# A minibinder interface with a bacterial DUF501 domain-containing protein

The starting design was a helical minibinder of 71 residues that laid its second and third helices against a bacterial DUF501 domain-containing protein. All structures and binding outcomes described here were computed, not measured.

Target sequence: MVSEYEMKILAEQLGRLPREVRAIERYCPLGHPQVIRVYPLIGEKPFPTLFWLTCPSLIQQISRLEYQGVIEIVERLVQVDVSFRARYHKDHRTYITERWAELSEDDRRWVEAKGLRLVFMERGIGGVRDWDTVKCLHMHYAHHQARENVIGRWLDDHYAIVECQAKS

Starting binder sequence: VTLAERLFRRFEERFRGLSPRQAFAFAYSIMIDFEYESDSDFGSERDIREFRRFMRRLLELIEEEEERRRR

The predicted pose of the binder on its target:
């Protein structure tokens, strides 16, 4: 359970209170929240994103990579490297499975009754319908820090991404 | 008035008083909502390009402010 103190820190990190936080999946070396897991149904709307980055420094670093063209680089890898694409598609399936299991039994029945099951079963990481595309590096990096993700691992292998820590 | 223009105005108005890193984290959280809430409208290449252009400009402003504060 996320404490009231931790929720205040998250609100300061994000500039707003995040909705339906279920857990803090990772803390930075300074002890601040870094990745959260959220419930994938907010009100009566599907919310396909399961993991968020909350560390402002990581968000900024990942955004900088996006603007340097790294999305295009990783999409190219997905399209030309059969092994990378297979791992990427496995990440989508694993994510979808975990997201569906996060729902309560009652909420799963409600989602099916409302005809919303396909949103949960077909939208990949970052909400993509086409699993050969990459919309956002932040979602993949959050997934990598909470679980396993080939794009997030690739980013760590190729760039100096630094968690928040005190400098001595 | 396009969807992208409405979102640009909403983002611009909400950033006053936030630290540079808070402002970008806020924009990131809105990007998540934007992708979901406007999925049926986000299908045009023009809307995607406009949103990404806005996010790039926001990052530049935040980094300029960070540089000013260090001086």
């Amino acid at each position: 359970m996320v404490s009231e103190y931790e929720m205040k820190i998250l609100a300061e990190q994000l500039g707003r209170l995040p909705r339906e936080v279920r857990a803090i999946e990772r803390y930075c070396p300074l002890g601040h929240p870094q990745v959260i897991r959220v419930y994938p149904l907010i009100g009566e709307k599907p919310f396909p994103t399961l993991f968020w980055l909350t560390c402002p420094s990581l968000i900024q670093q990942i955004s900088r990579l996006e603007y340097q063209g790294v999305i295009e680089i990783v999409e190219r890898l997905v399209q030309v490297d059969v092994s990378f694409r297979a791992r990427y598609h496995k990440d989508h399936r694993t994510y979808i499975t975990e997201r569906w299991a996060e729902l309560s039994e009652d909420d799963r029945r409600w989602v099916e009754a409302k005809g919303l099951r396909l949103v949960f079963m077909e939208r990949g990481i970052g909400g993509v319908r086409d699993w050969d595309t990459v919309k956002c590096l932040h979602m993949h990096y959050a997934h990598h820090q909470a679980r396993e993700n080939v794009i997030g691992r690739w980013l760590d292998d190729h760039y100096a991404i630094v968690e928040c820590q005190a400098k001595s | 008035v396009t969807l992208a223009e409405r979102l640009f105005r909403r983002f611009e108005e909400r950033f006053r008083g936030l630290s540079p890193r808070q402002a970008f984290a806020f924009a990131y959280s809105i990007m998540i909502d934007f992708e979901y809430e406007s999925d049926s409208d986000f299908g045009s290449e023009r809307d995607i390009r406009e949103f990404r252009r806005f996010m790039r400009r926001l990052l530049e402003l935040i980094e300029e402010e960070e540089e000013r504060r260090r001086r």

Along binder helix 2, Phe24, Tyr28 and Ile32 covered a largely nonpolar surface including target Trp52, Leu53, Ile59 and Met139, while binder Asp33 paired with target Arg16 and Arg19. In the following loop, binder Asp39 reached target Arg123 and Arg129. Helix 3 rested Arg56 and Leu59 against target Tyr67, and its Glu63 formed a salt bridge with target Arg64. Each design was built from and compared with the best so far, called the reference.

## Helix 2 and the adjoining loop

For Arg21→Leu, the model expected binding to rise. Near the start of helix 2, arginine had lain against target Pro56 and hydrogen-bonded to target Gln60. Leucine gave up the hydrogen bond but nestled against both, suggesting that compact nonpolar packing suited this site. The mutation was carried forward.

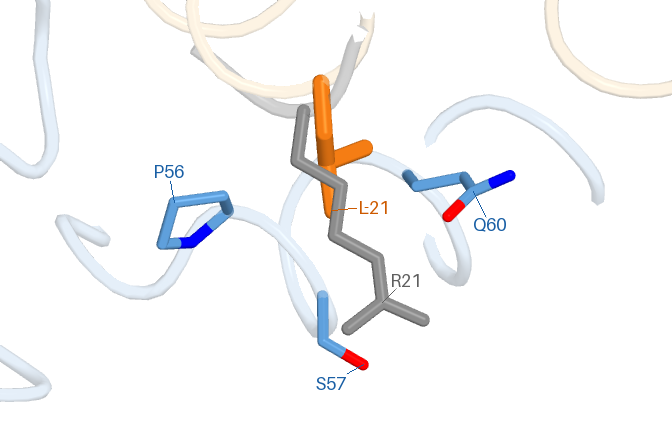
Arg21→Leu, with the old side chain gray, the new one orange, and target Pro56, Ser57 and Gln60 blue. Only one of the repeated predictions is pictured each time, with dashes for its possible hydrogen bonds; the text goes by what most predictions agree on, which may be fewer bonds.

Glu37→Trp/Asp41→Gln/Met55→Val gave a large loss of predicted affinity and was discarded. Binder Glu37 had paired with target Arg19, whereas binder Asp41 had no stable partner and binder Met55 only grazed target Tyr67. The mutant could not be placed reliably. Removing acids near a basic surface may have contributed, although no mutation was isolated.

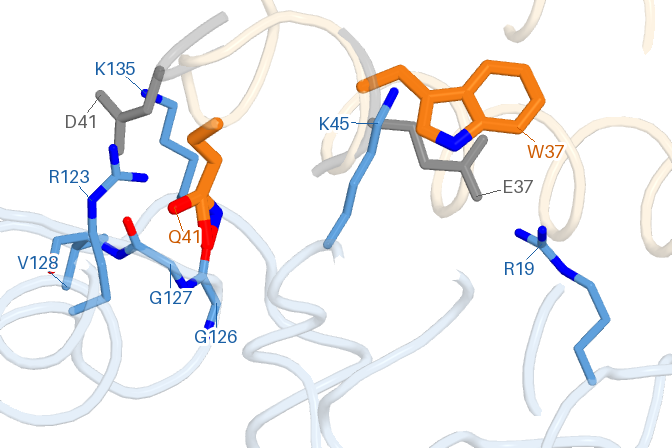
Glu37→Trp/Asp41→Gln, with target Arg19, Lys45, Arg123 and Lys135.

The predicted consequence of Phe42→Leu was preserved binding. Neither side chain held a steady contact from this loop position, which probably explained the tolerance. Elsewhere, binder Glu35 gained contact with target Lys135 and binder Leu59 left target Arg64. The reference was unchanged.

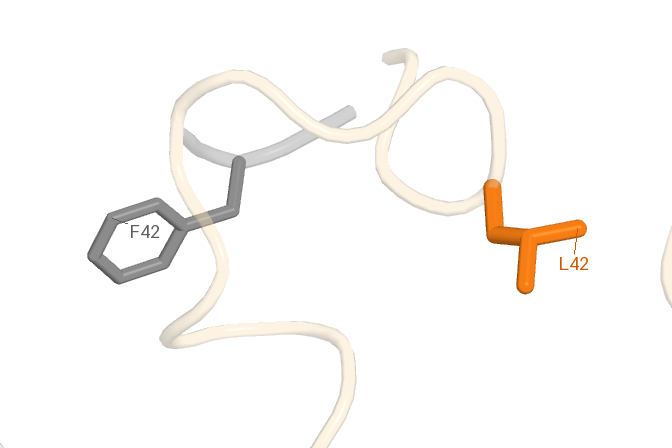
Phe42→Leu, with the old binder laid onto the new pose and no target residue close enough to draw.

With Arg14→Pro/Asp33→Ile/Tyr36→Ala/Leu59→Arg, binding was expected to fall steeply, and the design was dropped. Binder Asp33 had bridged target Arg16 and Arg19, binder Tyr36 had covered the target loop around Phe47, and binder Leu59 had lain beside target Arg64. No dependable arrangement emerged. Lost salt bridges, lost packing, charge repulsion and a proline in helix 1 were all plausible causes.

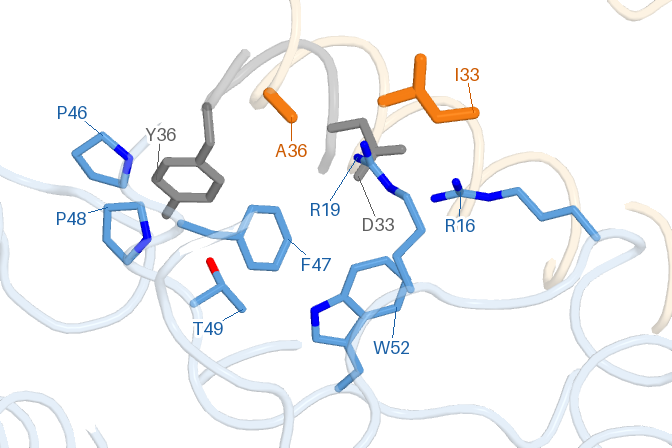
Tyr36→Ala/Asp33→Ile laid onto the earlier pose, with target Arg16, Arg19, Phe47 and Trp52.

Ala25→Lys/Arg56→Leu/Glu63→His left predicted affinity about level and was not adopted. Binder Lys25 exchanged alanine's contact with target Leu14 for a hydrogen bond to the target Glu12 backbone. Binder Leu56 still met target Tyr67, but binder His63 lost the salt bridge to target Arg64. Gains and losses may have cancelled.

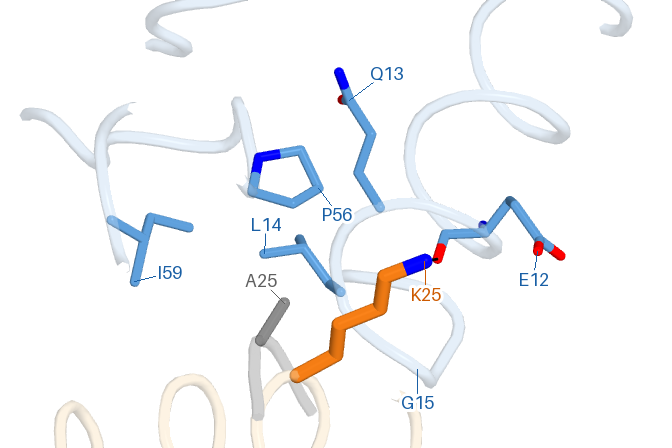
Ala25→Lys, with target Glu12, Gln13, Leu14 and Pro56.

## The target helix around Ser63 and the site at Lys135

For Phe24→Trp/Leu59→Met, the model expected binding to rise substantially. Binder Phe24 had touched target Ile59 and Ser63, whereas tryptophan spanned target Gln60, Ser63 and Arg64. Binder Met59 kept only target Ser63 and Tyr67 of leucine's partners. The binder shifted, and its Asp41 paired with target Arg129. The larger ring perhaps encouraged a better seating, but neither mutation could be credited alone. Both entered the reference.

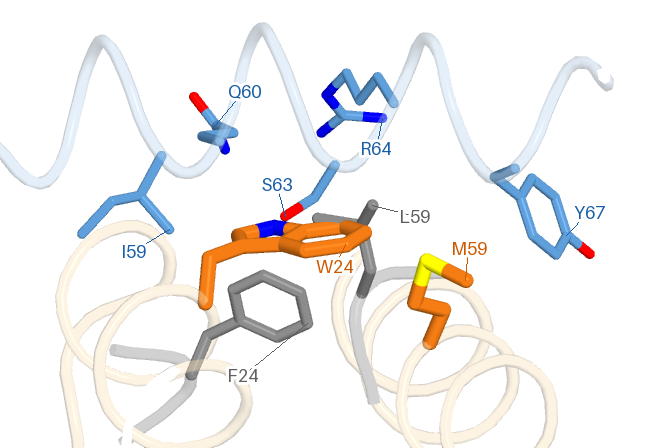
Phe24→Trp/Leu59→Met, with target Ile59, Gln60, Ser63, Arg64 and Tyr67.

Trp24→Phe/Glu35→Trp/Tyr36→Asp produced a large predicted affinity loss and was rejected. Binder Phe24 no longer reached target Arg64. Binder Trp35 lay against target Lys135 without glutamate's salt bridge, and binder Asp36 left target Arg19 and Ile42 to hydrogen-bond with target Thr49. The new contacts apparently did not compensate for those surrendered.

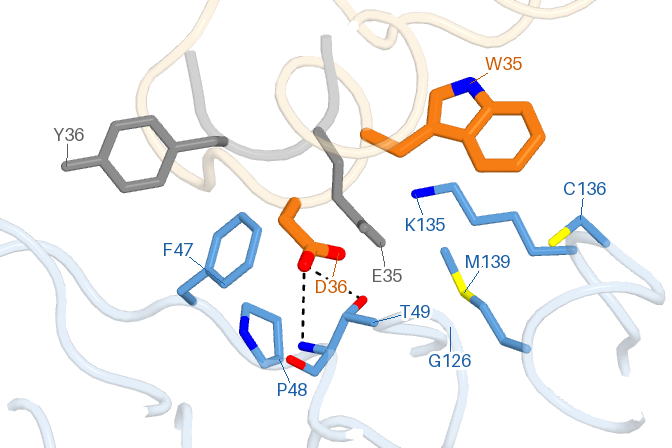
Tyr36→Asp/Glu35→Trp, with target Phe47, Thr49, Lys135 and Cys136.

The computed consequence of Glu35→Lys/Arg56→Tyr/Met59→Leu/Glu66→Gln was greatly weakened binding, so the reference stood. Binder Glu35 and Glu66 had paired with target Lys135 and Arg64, respectively, and binder Arg56 and Met59 had met target Tyr67. The mutant's placement was uncertain, but reversing one charge and neutralizing another plausibly disfavored these basic sites.

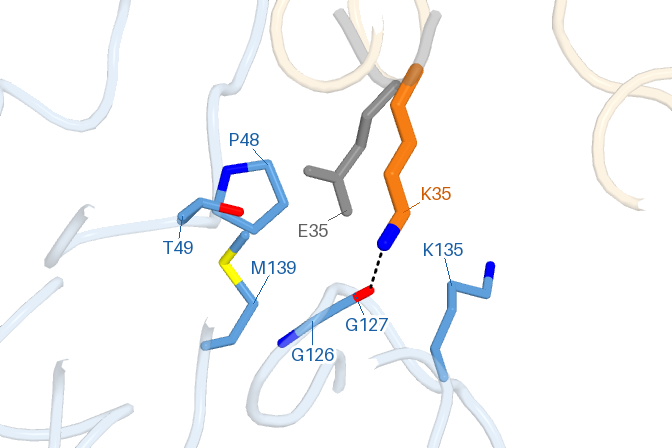
Glu35→Lys, with target Pro48, Thr49 and Lys135.

With Trp24→Tyr/Phe42→Leu/Met59→Leu, binding was expected to rise, and this design became the reference. Binder Tyr24 retained tryptophan's contacts with target Gln60, Ser63 and Arg64, and the restored binder Leu59 kept target Ser63 and Tyr67. Binder Leu42, like phenylalanine, merely brushed target Arg123. Such similar contacts did not explain the gain.

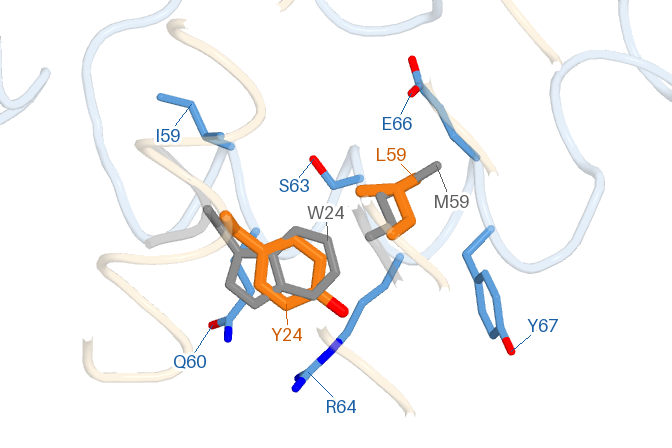
Trp24→Tyr/Met59→Leu, with target Gln60, Ser63, Arg64 and Tyr67.

Glu35→Asp/Leu42→Phe/Arg56→Tyr/Glu63→Asp brought a large loss of modelled affinity and was set aside. Binder Glu35 and Glu63 had reached target Lys135 and Arg64, while binder Arg56 had hydrogen-bonded to the target Tyr67 backbone. Shorter acids or the loss of arginine might have been responsible, but without a credible complex the cause remained open.

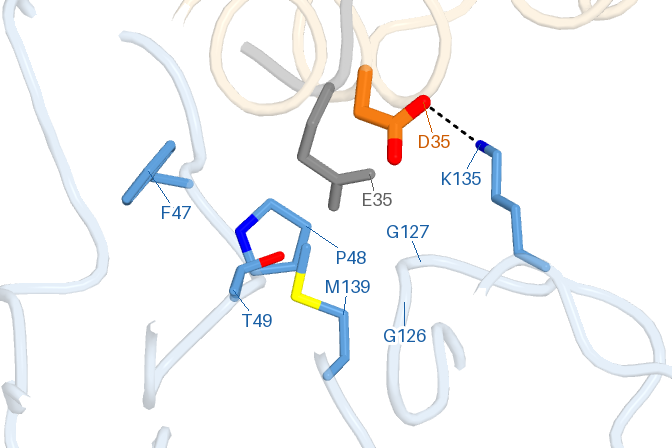
Glu35→Asp, with target Phe47, Thr49 and Lys135.

## Helix 3 opposite target Arg64 and Tyr67

Phe51→Ile/Glu63→Arg resulted in much weaker predicted binding and was not kept. Binder Ile51 preserved the contact with target Lys135. Binder Arg63 stayed against target Tyr67 but lost the salt bridge to target Arg64. Since histidine had lost that bridge in a design that held level, repulsion between arginines seemed likelier than the missing bridge alone, though the isoleucine could also have contributed.

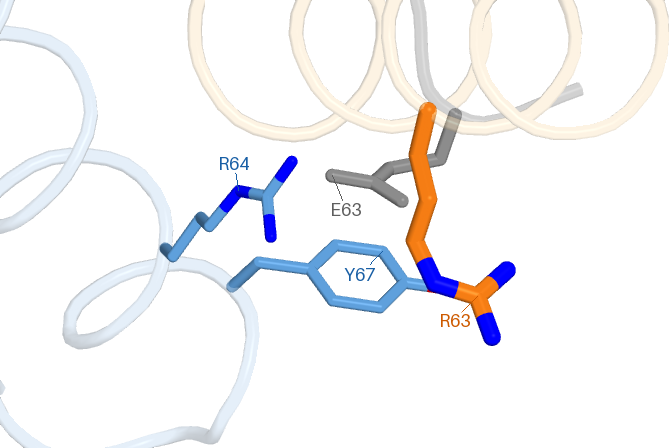
Glu63→Arg, with target Arg64 and Tyr67.

For Arg56→Met, the model expected binding to fall sharply, and arginine was retained. It had lain against target Tyr67 and hydrogen-bonded to its backbone, which a methionine side chain cannot do, and the mutant found no convincing position. Leucine had nevertheless been tolerated alongside other mutations before the binder shifted, so any need for this bond probably depended on context.

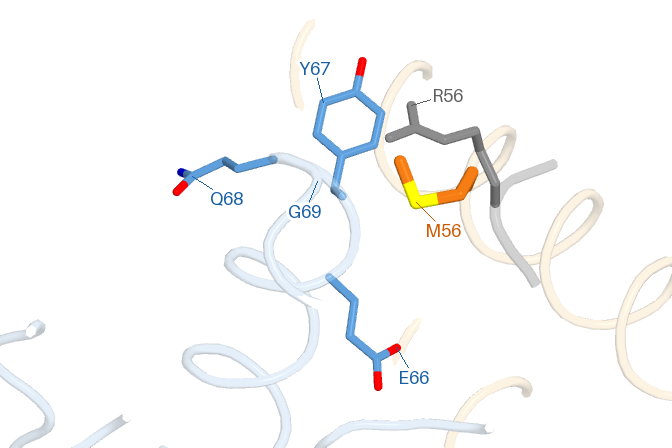
Arg56→Met laid onto the earlier pose, with target Glu66, Tyr67, Gln68 and Gly69.

Glu60→Asp/Glu66→Ser showed a large predicted affinity loss and was discarded. Binder Asp60 replaced packing against target Tyr67 with a hydrogen bond, while binder Ser66 lost the salt bridge to target Arg64. Binder Arg52 also parted from target Ile71 and Glu72, suggesting a wider loosening of helix 3.

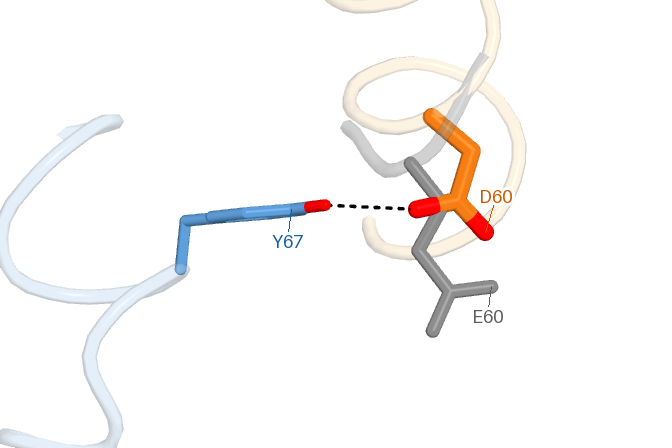
Glu60→Asp, with target Tyr67.

## The target loops around Arg16 and Phe47, and the interface rim

The modelled consequence of Pro20→Leu/Ile32→Glu/Asp39→Glu/Ser40→Asn was preserved binding, leaving the reference in place. Binder Glu32 kept isoleucine's contact with target Trp52 and added salt bridges to target Arg16 and Arg19. The other mutated positions made little or no contact. Binder Glu35, however, lost its bridge to target Lys135, possibly offsetting the new pairing.

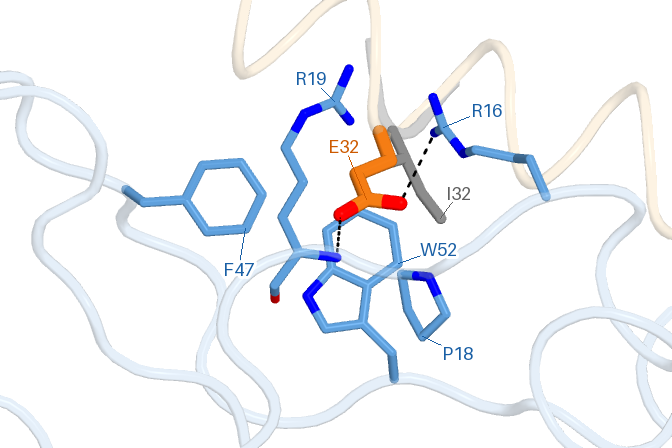
Ile32→Glu, with target Arg16, Arg19, Phe47 and Trp52.

With Ala25→Thr/Ser29→Asn/Tyr36→Glu/Ser44→Thr, binding was expected to rise, and all were carried forward. Where contacts had been faint, binder Thr25 settled against target Leu14, and binder Asn29 hydrogen-bonded with target Leu14 and Arg16. Binder Glu36 kept tyrosine's contact with target Phe47 and formed salt bridges with target Arg16 and Arg19, while binder Thr44 remained peripheral. Glutamate may have reached charges that the shorter aspartate had missed, although its contribution was not isolated.

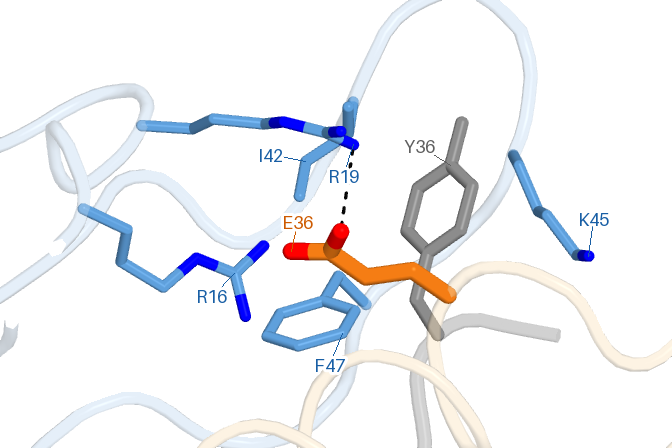
Tyr36→Glu, with target Arg16, Arg19, Ile42, Lys45 and Phe47.

Ser19→Thr matched the reference in predicted affinity and was not adopted. Neither small hydroxyl side chain engaged the target steadily from the loop preceding helix 2, consistent with a position outside the interface.

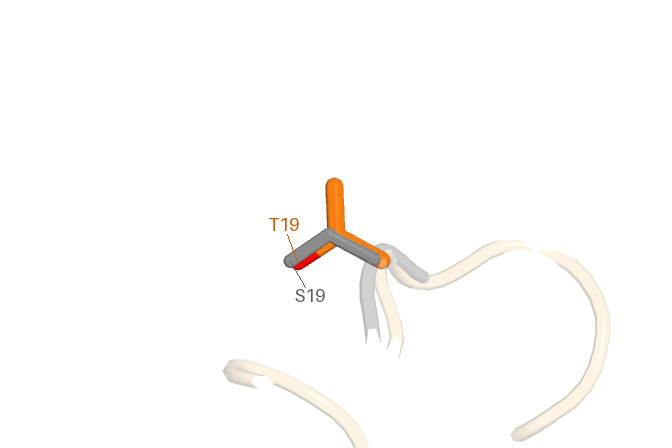
Ser19→Thr, with no target residue near enough to draw.

Met31→Gly/Glu35→Asp/Thr44→Gly/Arg56→His resulted in essentially unchanged predicted binding, and the reference stood. Binder Gly31 lost contact with target Cys136, but binder Asp35 still paired with target Lys135. Binder His56 stayed against target Tyr67 without arginine's hydrogen bonds. Near the new loop glycine, the backbone of binder Leu42 gained hydrogen bonds to target Arg123 and Arg129, perhaps compensating.

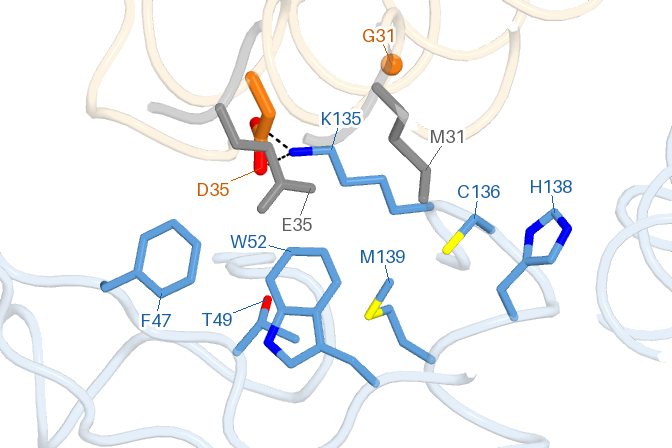
Glu35→Asp/Met31→Gly, with target Phe47, Lys135, Cys136 and Met139.

## The interface as a whole

The best design carried Arg21→Leu/Phe24→Tyr/Ala25→Thr/Ser29→Asn/Tyr36→Glu/Phe42→Leu/Ser44→Thr. It was predicted to bind far better than the starting design, with a confidently modelled interface.

Final binder sequence: VTLAERLFRRFEERFRGLSPLQAYTFAYNIMIDFEEESDSDLGTERDIREFRRFMRRLLELIEEEEERRRR

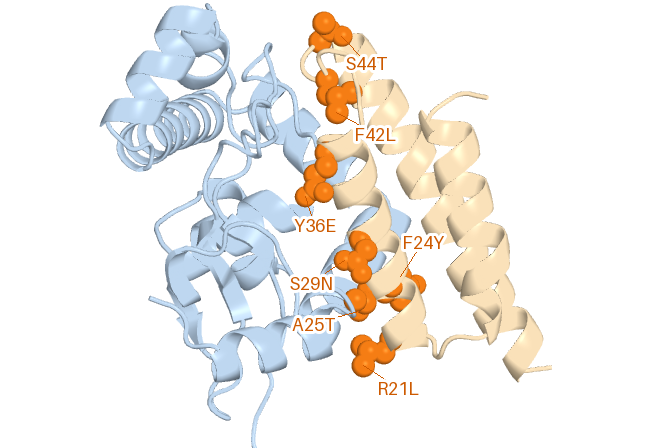
The final complex, with the target pale blue, the binder pale orange and side chains differing from the start as orange spheres.

The predictions favored a packed center bordered by acids. On binder helix 2, this meant leucine at position 21, the only gain traced to a single mutation, and tyrosine or tryptophan at 24. Binder Tyr28, never varied, lay centrally against target Trp52 and Ile59. Binder Thr25, Asn29, Asp33 and Glu36 together suited the target stretch from Leu14 to Arg19, and an acid at binder position 35 complemented target Lys135. On helix 3, the favored arrangement placed Arg56, Leu59 and Glu60 against target Tyr67, with binder Glu63 and Glu66 facing target Arg64 and the unvaried binder Arg52 facing target Glu72 and Glu75.

Binder positions 19 and 42 tolerated conservative changes. The predictions argued against methionine at 56 and, less certainly because mutations came together, against positive charge at 35, 59 or 63, short side chains at 36, and removal of the acids at 33, 35, 37 or 66.